# Fitting a minibinder to a cyanobacterial CAP domain

A binder for this site has to cover a surface that mixes greasy rings with histidines and exposed backbone. Nonpolar patches generally benefit from burial, whereas polar groups stripped of water need new hydrogen-bond partners. The target is a CAP domain-containing protein from Cyanobacteriota, and the binder is a helical miniprotein of 94 residues.

Target sequence: METTPSGAASGGTREAEPSGFIAEVLRLTNQFRQQNGVQALSYNNKLGNAAQGHSLNMANQDFFSHTGKDGSTIGQRVTAAGYQWSTTGENIAAGYTTPAAVVEGWINSPGHRANLLNPNYQEIGIGYYHLANDTGQVNYYHYWTQNFGRSL

Starting binder: QKKYSLKELKKEYNLEEIFGIALLYIKNPKDPDRQEEFEFLEEKIDKESYKELIKEIKDKKTRERVKKFLKSIGQKDFTDEDFDKLIKLFKKII

Structure prediction before any mutation:
């Protein structure tokens, strides 16, 4: 399955549809939510930009954390992307090479699972970055981010 | 960073999930997913709430619920020794 890490998709600029790995992660996330009686999330490009930026930064700045290398929090990154929120959350993962693997990993991890099923979130953005030559202290090659939100 | 009471945190996580995060970290402290989840939880929970968590996990019915939850997501082989290690971990945080 090919990836489209930029979050770009066919269609309009405001609510561009995700494609590739991003679309597959979205579909699998919503499948899990619906199987558990929780309403599907709508994709949000501002959350997507925050998630993509974080995946790229984890890879290129050699870290794996919810705290950015610049000290930024989840909420600060989501706000900086232009998303105004009442609640927000984040899942990250590294090393998984496919959408099915990363979503299964989150499902089987208690804290990540709780974020996947949180009924207070309405929207999601997803980032994926593949670093072919990952030679730092954090050597996972594949970096995934979900940013969840409820808009104001 | 904002800290939450256990009551506030339970709006998003139940007790089994909270204990599950910490127990999985204790069993696999080098696993980056376990590290990330535990560090995130630790940054959210206020120190007073750890005292409440210690009281809860001393109860055998609670330990059995946590084991049942973990088994339901493919995680097994937890013993009273693991829960005693969890109590030690929470005491160090306080």

Every structure and outcome here is computed; none has been measured.

In the starting model, the binder's second and fifth helices gather around target Pro110. Its third helix runs past target Phe64, His66 and the stretch from Ser109 to His112. Each variant is made from the current lead and compared with it, and all mutations are in the binder.

## 1. G20F

G20F is strongly disfavored by the calculation. Gly20, in the binder's second helix, only grazes target Pro110, and with phenylalanine there, no reliable complex emerges. A plausible reading is that the close approach leaves no room for an aromatic ring. The starting design remains the current lead.

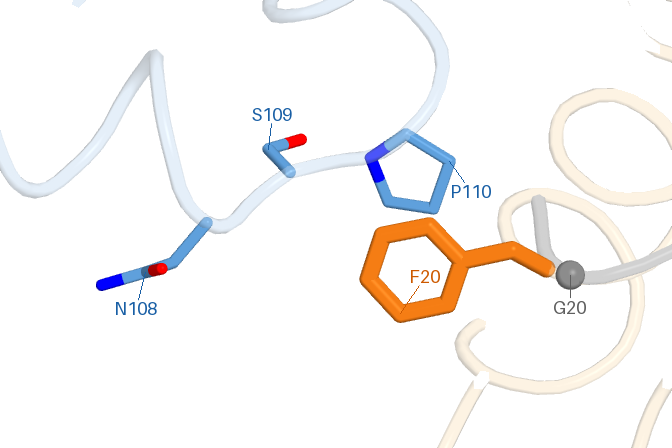
G20F laid onto the earlier design's pose near target Asn108, Ser109 and Pro110, with the old side chain gray, the new one orange and target residues blue. Throughout, dashed lines are the polar contacts of just the one model drawn; some don't hold up in repeat predictions, and the text doesn't count them.

## 2. I73A

I73A is expected to reduce affinity sharply. From the fifth helix, binder Ile73 rests against target Pro110 and Arg113, whereas the alanine variant cannot be placed with confidence. A methyl group is probably too small to cover the proline ring and the neighboring arginine. Ile73 stays.

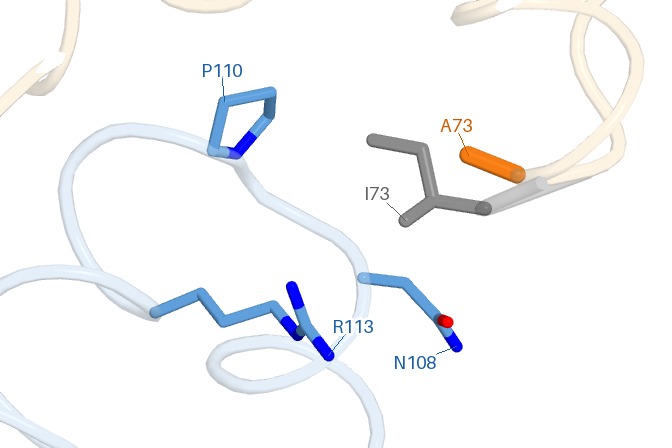
I73A beside target Asn108, Pro110 and Arg113.

## 3. D33N

The calculation favors D33N. Asp33, in the binder's third helix, merely brushes target Phe64 and Tyr96. Asparagine instead lies against target Ala93 and hydrogen-bonds to the backbone of Ala94. The amide keeps aspartate's size while shedding its charge and adding a donor, which likely suits this exposed strand.

Elsewhere, binder Glu17 comes into contact with target Pro110, while binder Tyr13 leaves target Ala114 and binder Phe40 leaves target Ile74. This variant becomes the current lead.

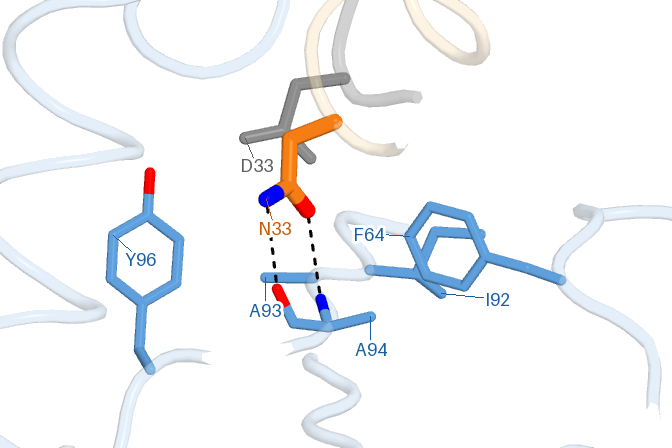
D33N among target Phe64, Ile92, Ala93, Ala94 and Tyr96.

## 4. N33L

N33L is expected to reduce affinity. Leucine keeps the contact with target Ala93 and reaches Gly105 and His112, but it cannot reproduce the hydrogen bond to Ala94. Binder Glu37 gains a hydrogen bond to target His112, and binder Gln75 loses one to the backbone of target Asn108. The wider nonpolar contact apparently fails to repay these losses, so Asn33 is retained.

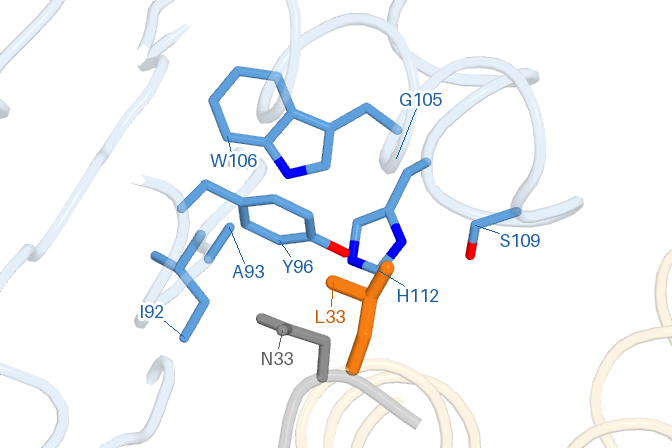
N33L with target Ala93, Gly105, His112 and their neighbors.

## 5. N33Q

N33Q is heavily disfavored by the calculation. Glutamine offers the same amide that binder Asn33 presents to target Ala94, yet the variant has no dependable binding mode. The extra methylene may push the amide past its partner or crowd the strand, suggesting that reach matters along with polarity. The current lead is unchanged.

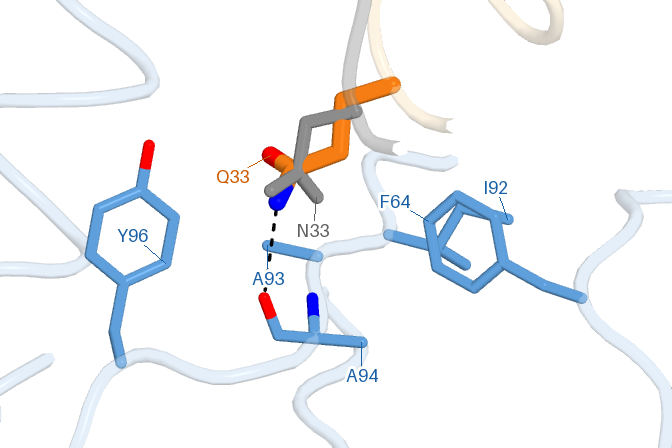
N33Q near target Phe64, Ile92, Ala93, Ala94 and Tyr96.

## 6. R34Y and K60P

Together, R34Y and K60P are expected to enhance affinity. At binder position 34, in the third helix, arginine and tyrosine both just skim target Asn108 and Ser109. Position 60, in the fifth helix, has no lasting contact with the target as lysine or proline. The contacts do not explain the gain, and this variant cannot apportion it between the mutations. Both pass into the current lead.

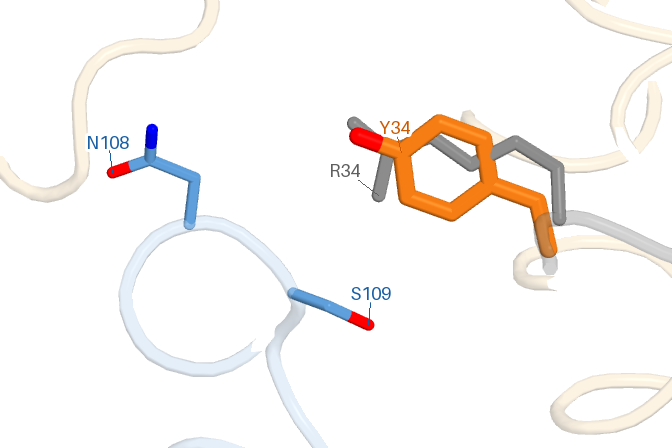
R34Y next to target Asn108 and Ser109.

## 7. Y4K

Y4K is favored by the calculation. The position lies in a loop near the binder's amino terminus, and neither side chain engages the target steadily. An effect on the binder's own fold or charge is possible, but the contacts offer no explanation. Lys4 is carried forward in the current lead.

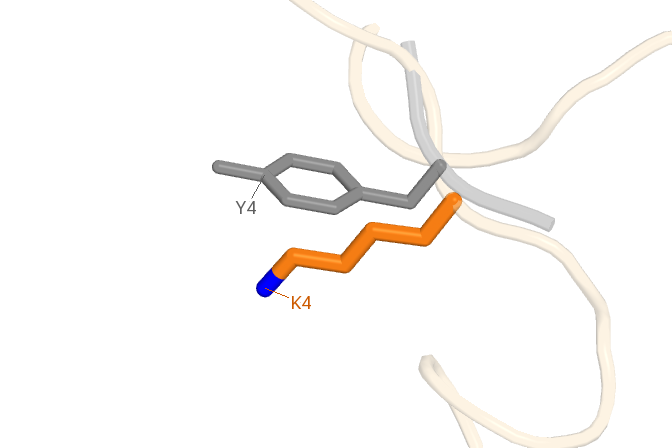
Y4K, with no target residue close enough to be drawn.

## 8. E37K

A large drop in affinity is expected from E37K. Glu37, in the binder's third helix, fits against target Gly111 and His112 and hydrogen-bonds to their backbone and to Ser109. These residues mark the start of a target helix, where unpaired backbone NH groups typically welcome a carboxylate. Lysine cannot accept such bonds, which may be why no trustworthy complex is found. Glu37 stays.

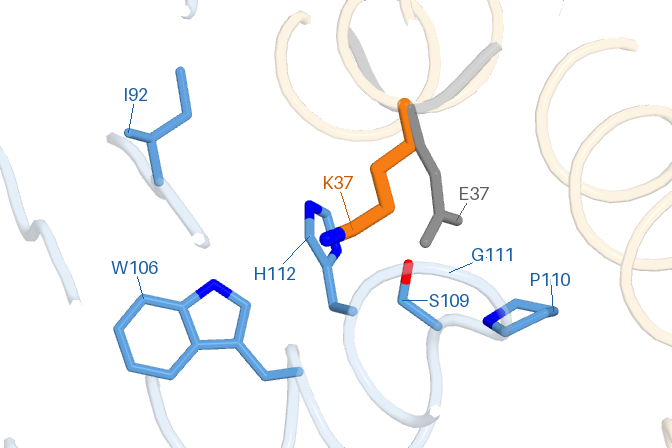
E37K laid onto the earlier design's pose, beside target Ser109, Pro110, Gly111 and His112.

## 9. E37L

The calculation strongly disfavors E37L. Replacing binder Glu37 with a neutral, nonpolar residue also leaves the binding mode unresolved, so an added positive charge is not the only way to upset this position. Leucine would probably cover the polar groups of target Ser109, Gly111 and His112 without satisfying them. The mutation is dropped.

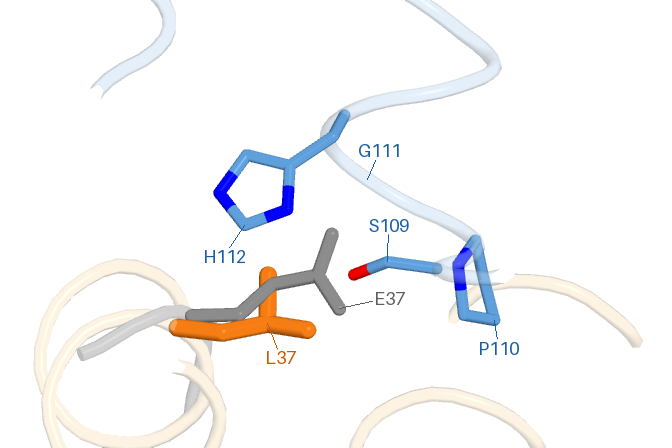
E37L laid onto the earlier design's pose, with target Ser109, Pro110, Gly111 and His112.

## 10. G74D

G74D is expected to reduce affinity substantially. Binder Gly74, in the loop after the fifth helix, lightly touches target Asn108. Aspartate makes no persistent contact, and the binder shifts on the target. Glycine may allow a turn or a close approach that a charged side chain disturbs. The current lead keeps Gly74.

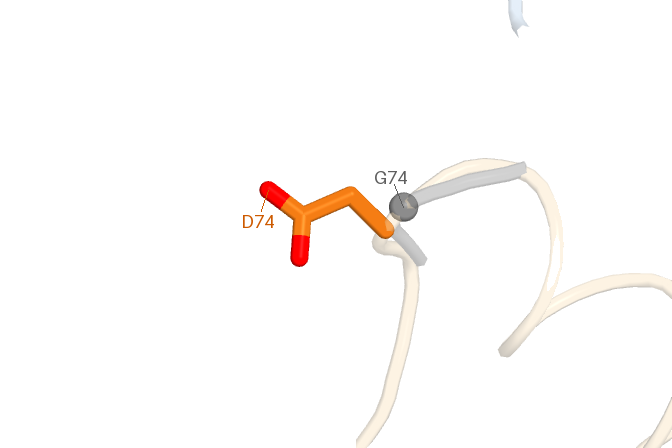
G74D with the old binder laid onto the new pose, where no target residue is near enough to be drawn.

## 11. E37R

E37R is strongly disfavored by the calculation. Binder Glu37's network with target Ser109, Gly111 and His112 gives way to a complex too uncertain to interpret. Arginine hydrogen-bonds readily, but as a donor. Taken with lysine and leucine, this suggests that the helix start needs an acceptor, probably a negatively charged one. Glutamate is kept.

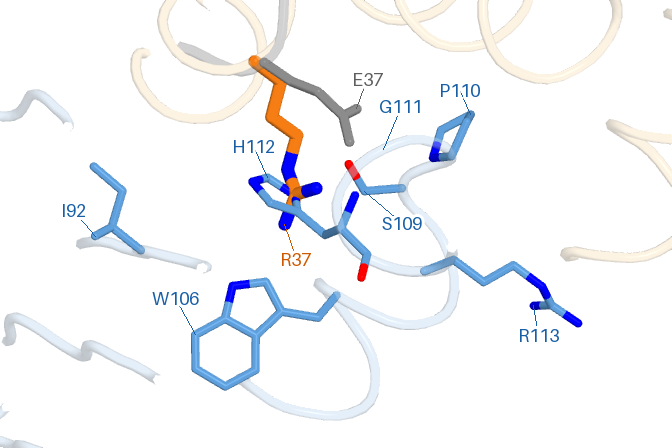
E37R laid onto the earlier design's pose, near target Ser109, Gly111, His112 and Arg113.

## 12. I21L and E36L

Combining I21L with E36L is expected to reduce affinity greatly. In the second helix, binder Ile21 covers target Pro110 and Gly111, while leucine reaches only Pro110. In the third, binder Glu36 lies against target Phe64, His66 and Ile92 and hydrogen-bonds to His66 and His112. Leucine there touches Phe64, Ser65 and Ile92 but forms no bond to either histidine.

Binder Glu37 picks up a hydrogen bond to target His112, apparently without making up the difference. Losing the carboxylate is a plausible cause, though the mutations cannot be separated here. Neither is adopted.

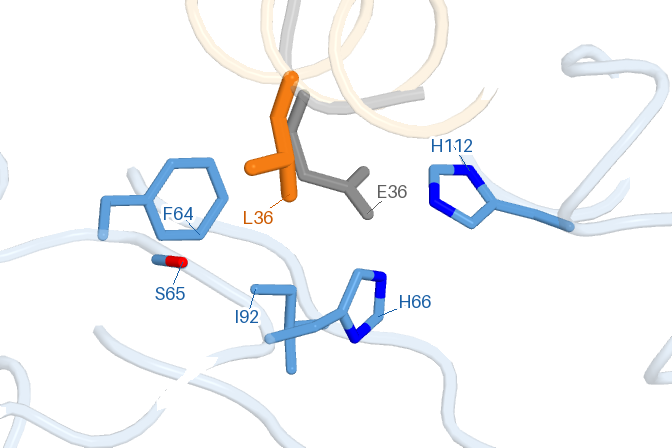
E36L among target Phe64, Ser65, His66, Ile92 and His112.

## 13. N33I and L89E

The pair N33I and L89E is disfavored by the calculation. Isoleucine at binder position 33 trades the interactions with target Ala93 and Ala94 for contacts with Tyr96, Gly105, Trp106 and His112, and binder Glu37 again gains a hydrogen bond to His112. Position 89, in the sixth helix, has no sustained target contact in either form.

The result resembles N33L and fits a need for the bond to Ala94, although L89E could contribute by unsettling the binder's fold. Both are set aside.

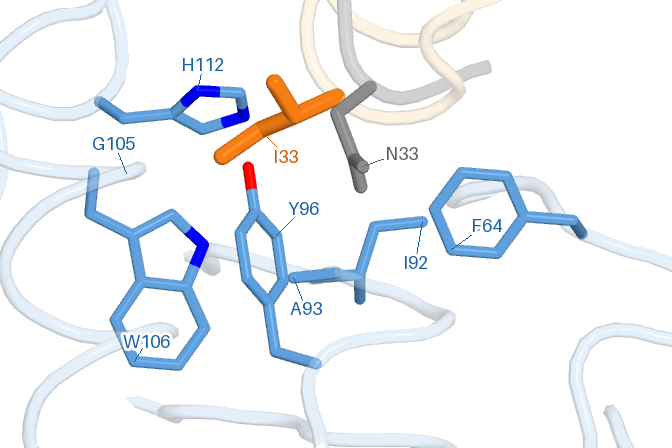
N33I near target Ala93, Tyr96, Gly105, Trp106 and His112.

## 14. P32V

P32V is expected to leave affinity about the same. At the start of the binder's third helix, proline and valine both sit against target Phe64 and Tyr140, so either compact hydrocarbon seems to suit these rings. Binder Glu36 loses its hydrogen bond to target His66 with no evident net cost. The current lead keeps Pro32.

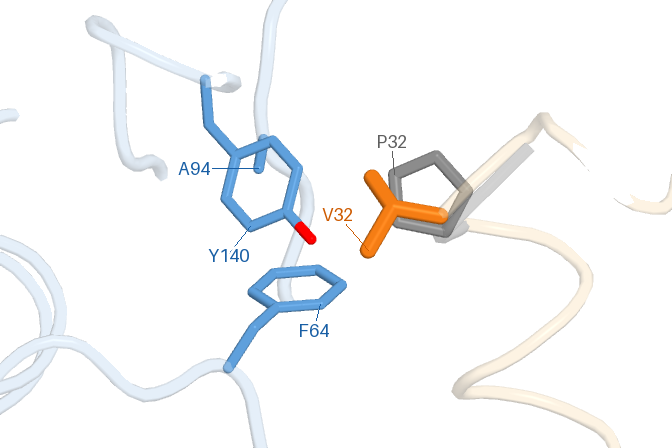
P32V beside target Phe64, Ala94 and Tyr140.

## 15. E36D

The calculation disfavors E36D. Aspartate at binder position 36 preserves the charge, the contacts with target Phe64 and Ile92, and the hydrogen bond to His66. It no longer nestles against His66 or bonds to His112. Glutamate's extra methylene appears to provide the reach needed to span the histidines, and Glu36 stays.

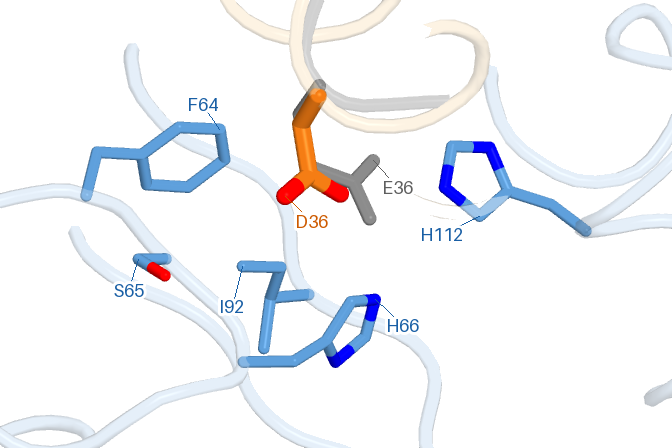
E36D with target Phe64, Ser65, His66, Ile92 and His112.

## 16. I73Q

I73Q is expected to reduce affinity by a wide margin. In the current lead, binder Ile73 contacts target Asn108, Pro110 and Arg113, and glutamine retains only Arg113. Together with the alanine result, this suggests that the position needs nonpolar bulk against the proline ring. Isoleucine is retained.

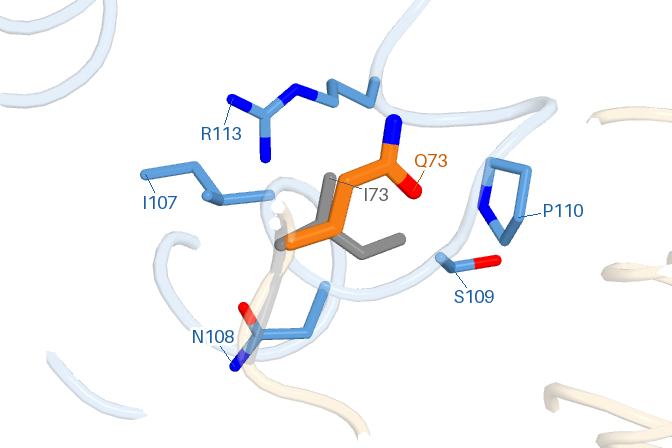
I73Q near target Asn108, Pro110 and Arg113.

## 17. E17R and Q75V

E17R with Q75V is heavily disfavored by the calculation. In the binder's second helix, Arg17 extends glutamate's contact with target Pro110 to Gly111 and Ala114. In the loop after the fifth helix, Val75 gives up glutamine's hydrogen bond to the backbone of target Asn108 and scarcely meets that residue.

The lost bond, a positive charge near the start of the target helix, or both could be responsible. Neither mutation is kept.

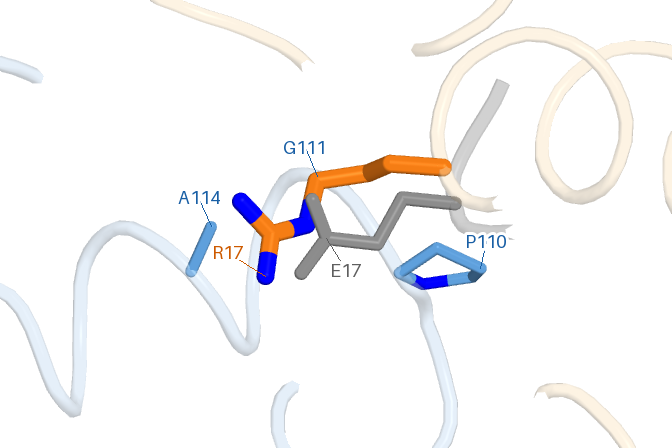
E17R alongside target Pro110, Gly111 and Ala114.

## 18. Y34R

Restoring arginine with Y34R is expected to reduce affinity sharply. In the current lead, binder Tyr34 has settled against target Ser109, whereas arginine only brushes Asn108 and Ser109. A neutral, flat ring may cover this spot better than a flexible cation. Because Pro60 is unchanged, the reversal shows that Tyr34 matters in its own right in this background, leaving the contribution of K60P unknown. Tyr34 stays.

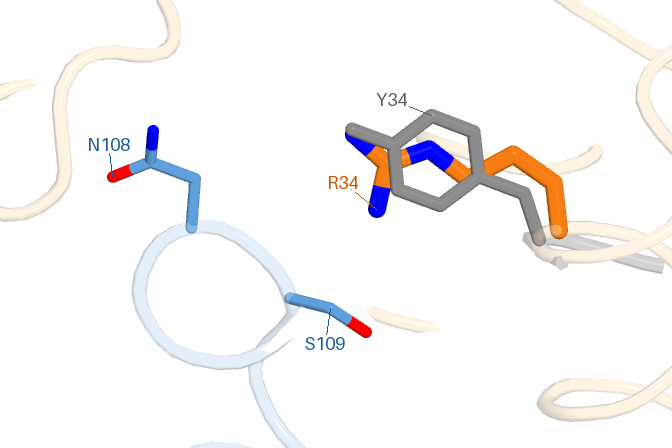
Y34R next to target Asn108 and Ser109.

## The resulting design

The best design overall is variant 7, which carries Y4K, D33N, R34Y and K60P. The calculation favors it strongly over the starting binder and models its interface with confidence.

Final binder: QKKKSLKELKKEYNLEEIFGIALLYIKNPKDPNYQEEFEFLEEKIDKESYKELIKEIKDPKTRERVKKFLKSIGQKDFTDEDFDKLIKLFKKII

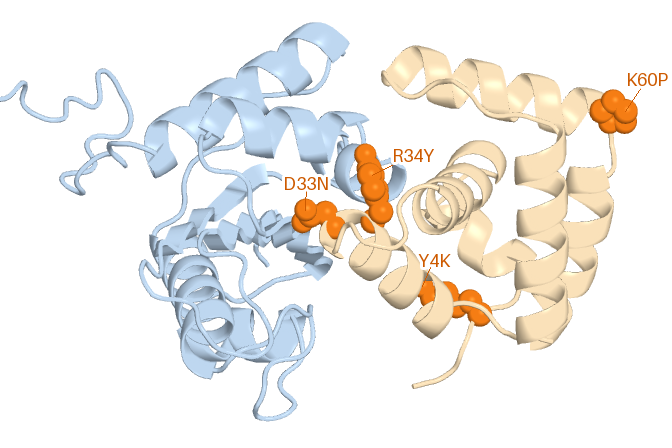
The whole final complex, with the target pale blue, the binder pale orange and side chains that differ from the start as orange spheres.

## What this target wants

The predictions favor a binder whose third helix supplies precisely placed polar groups. Binder position 37 calls for glutamate at target Ser109, Gly111 and His112, and position 36 for a glutamate long enough to reach His66 and His112. Position 33 does best with asparagine's short amide at the Ala94 backbone. Nearby, tyrosine is preferred at 34 against target Ser109, and either proline or valine serves at 32 against target Phe64 and Tyr140.

Around target Pro110, the models favor nonpolar cover from binder Ile73, accompanied by Ile21, Leu24 and Phe69, with glycine kept at 20 and 74. Binder Gln75 adds a backbone hydrogen bond to target Asn108, though its value is not isolated. Lys4 is favored for reasons the contacts do not reveal.

The calculations argue against a cation or leucine at binder position 37, arginine at 34, a shorter acid at 36, and a charged, longer or purely nonpolar residue at 33. They also disfavor shrinking Ile73 or making it polar, placing a ring at 20, and putting aspartate at 74. Touching more of this target is no advantage in the predictions when it comes at the expense of well-placed hydrogen bonds.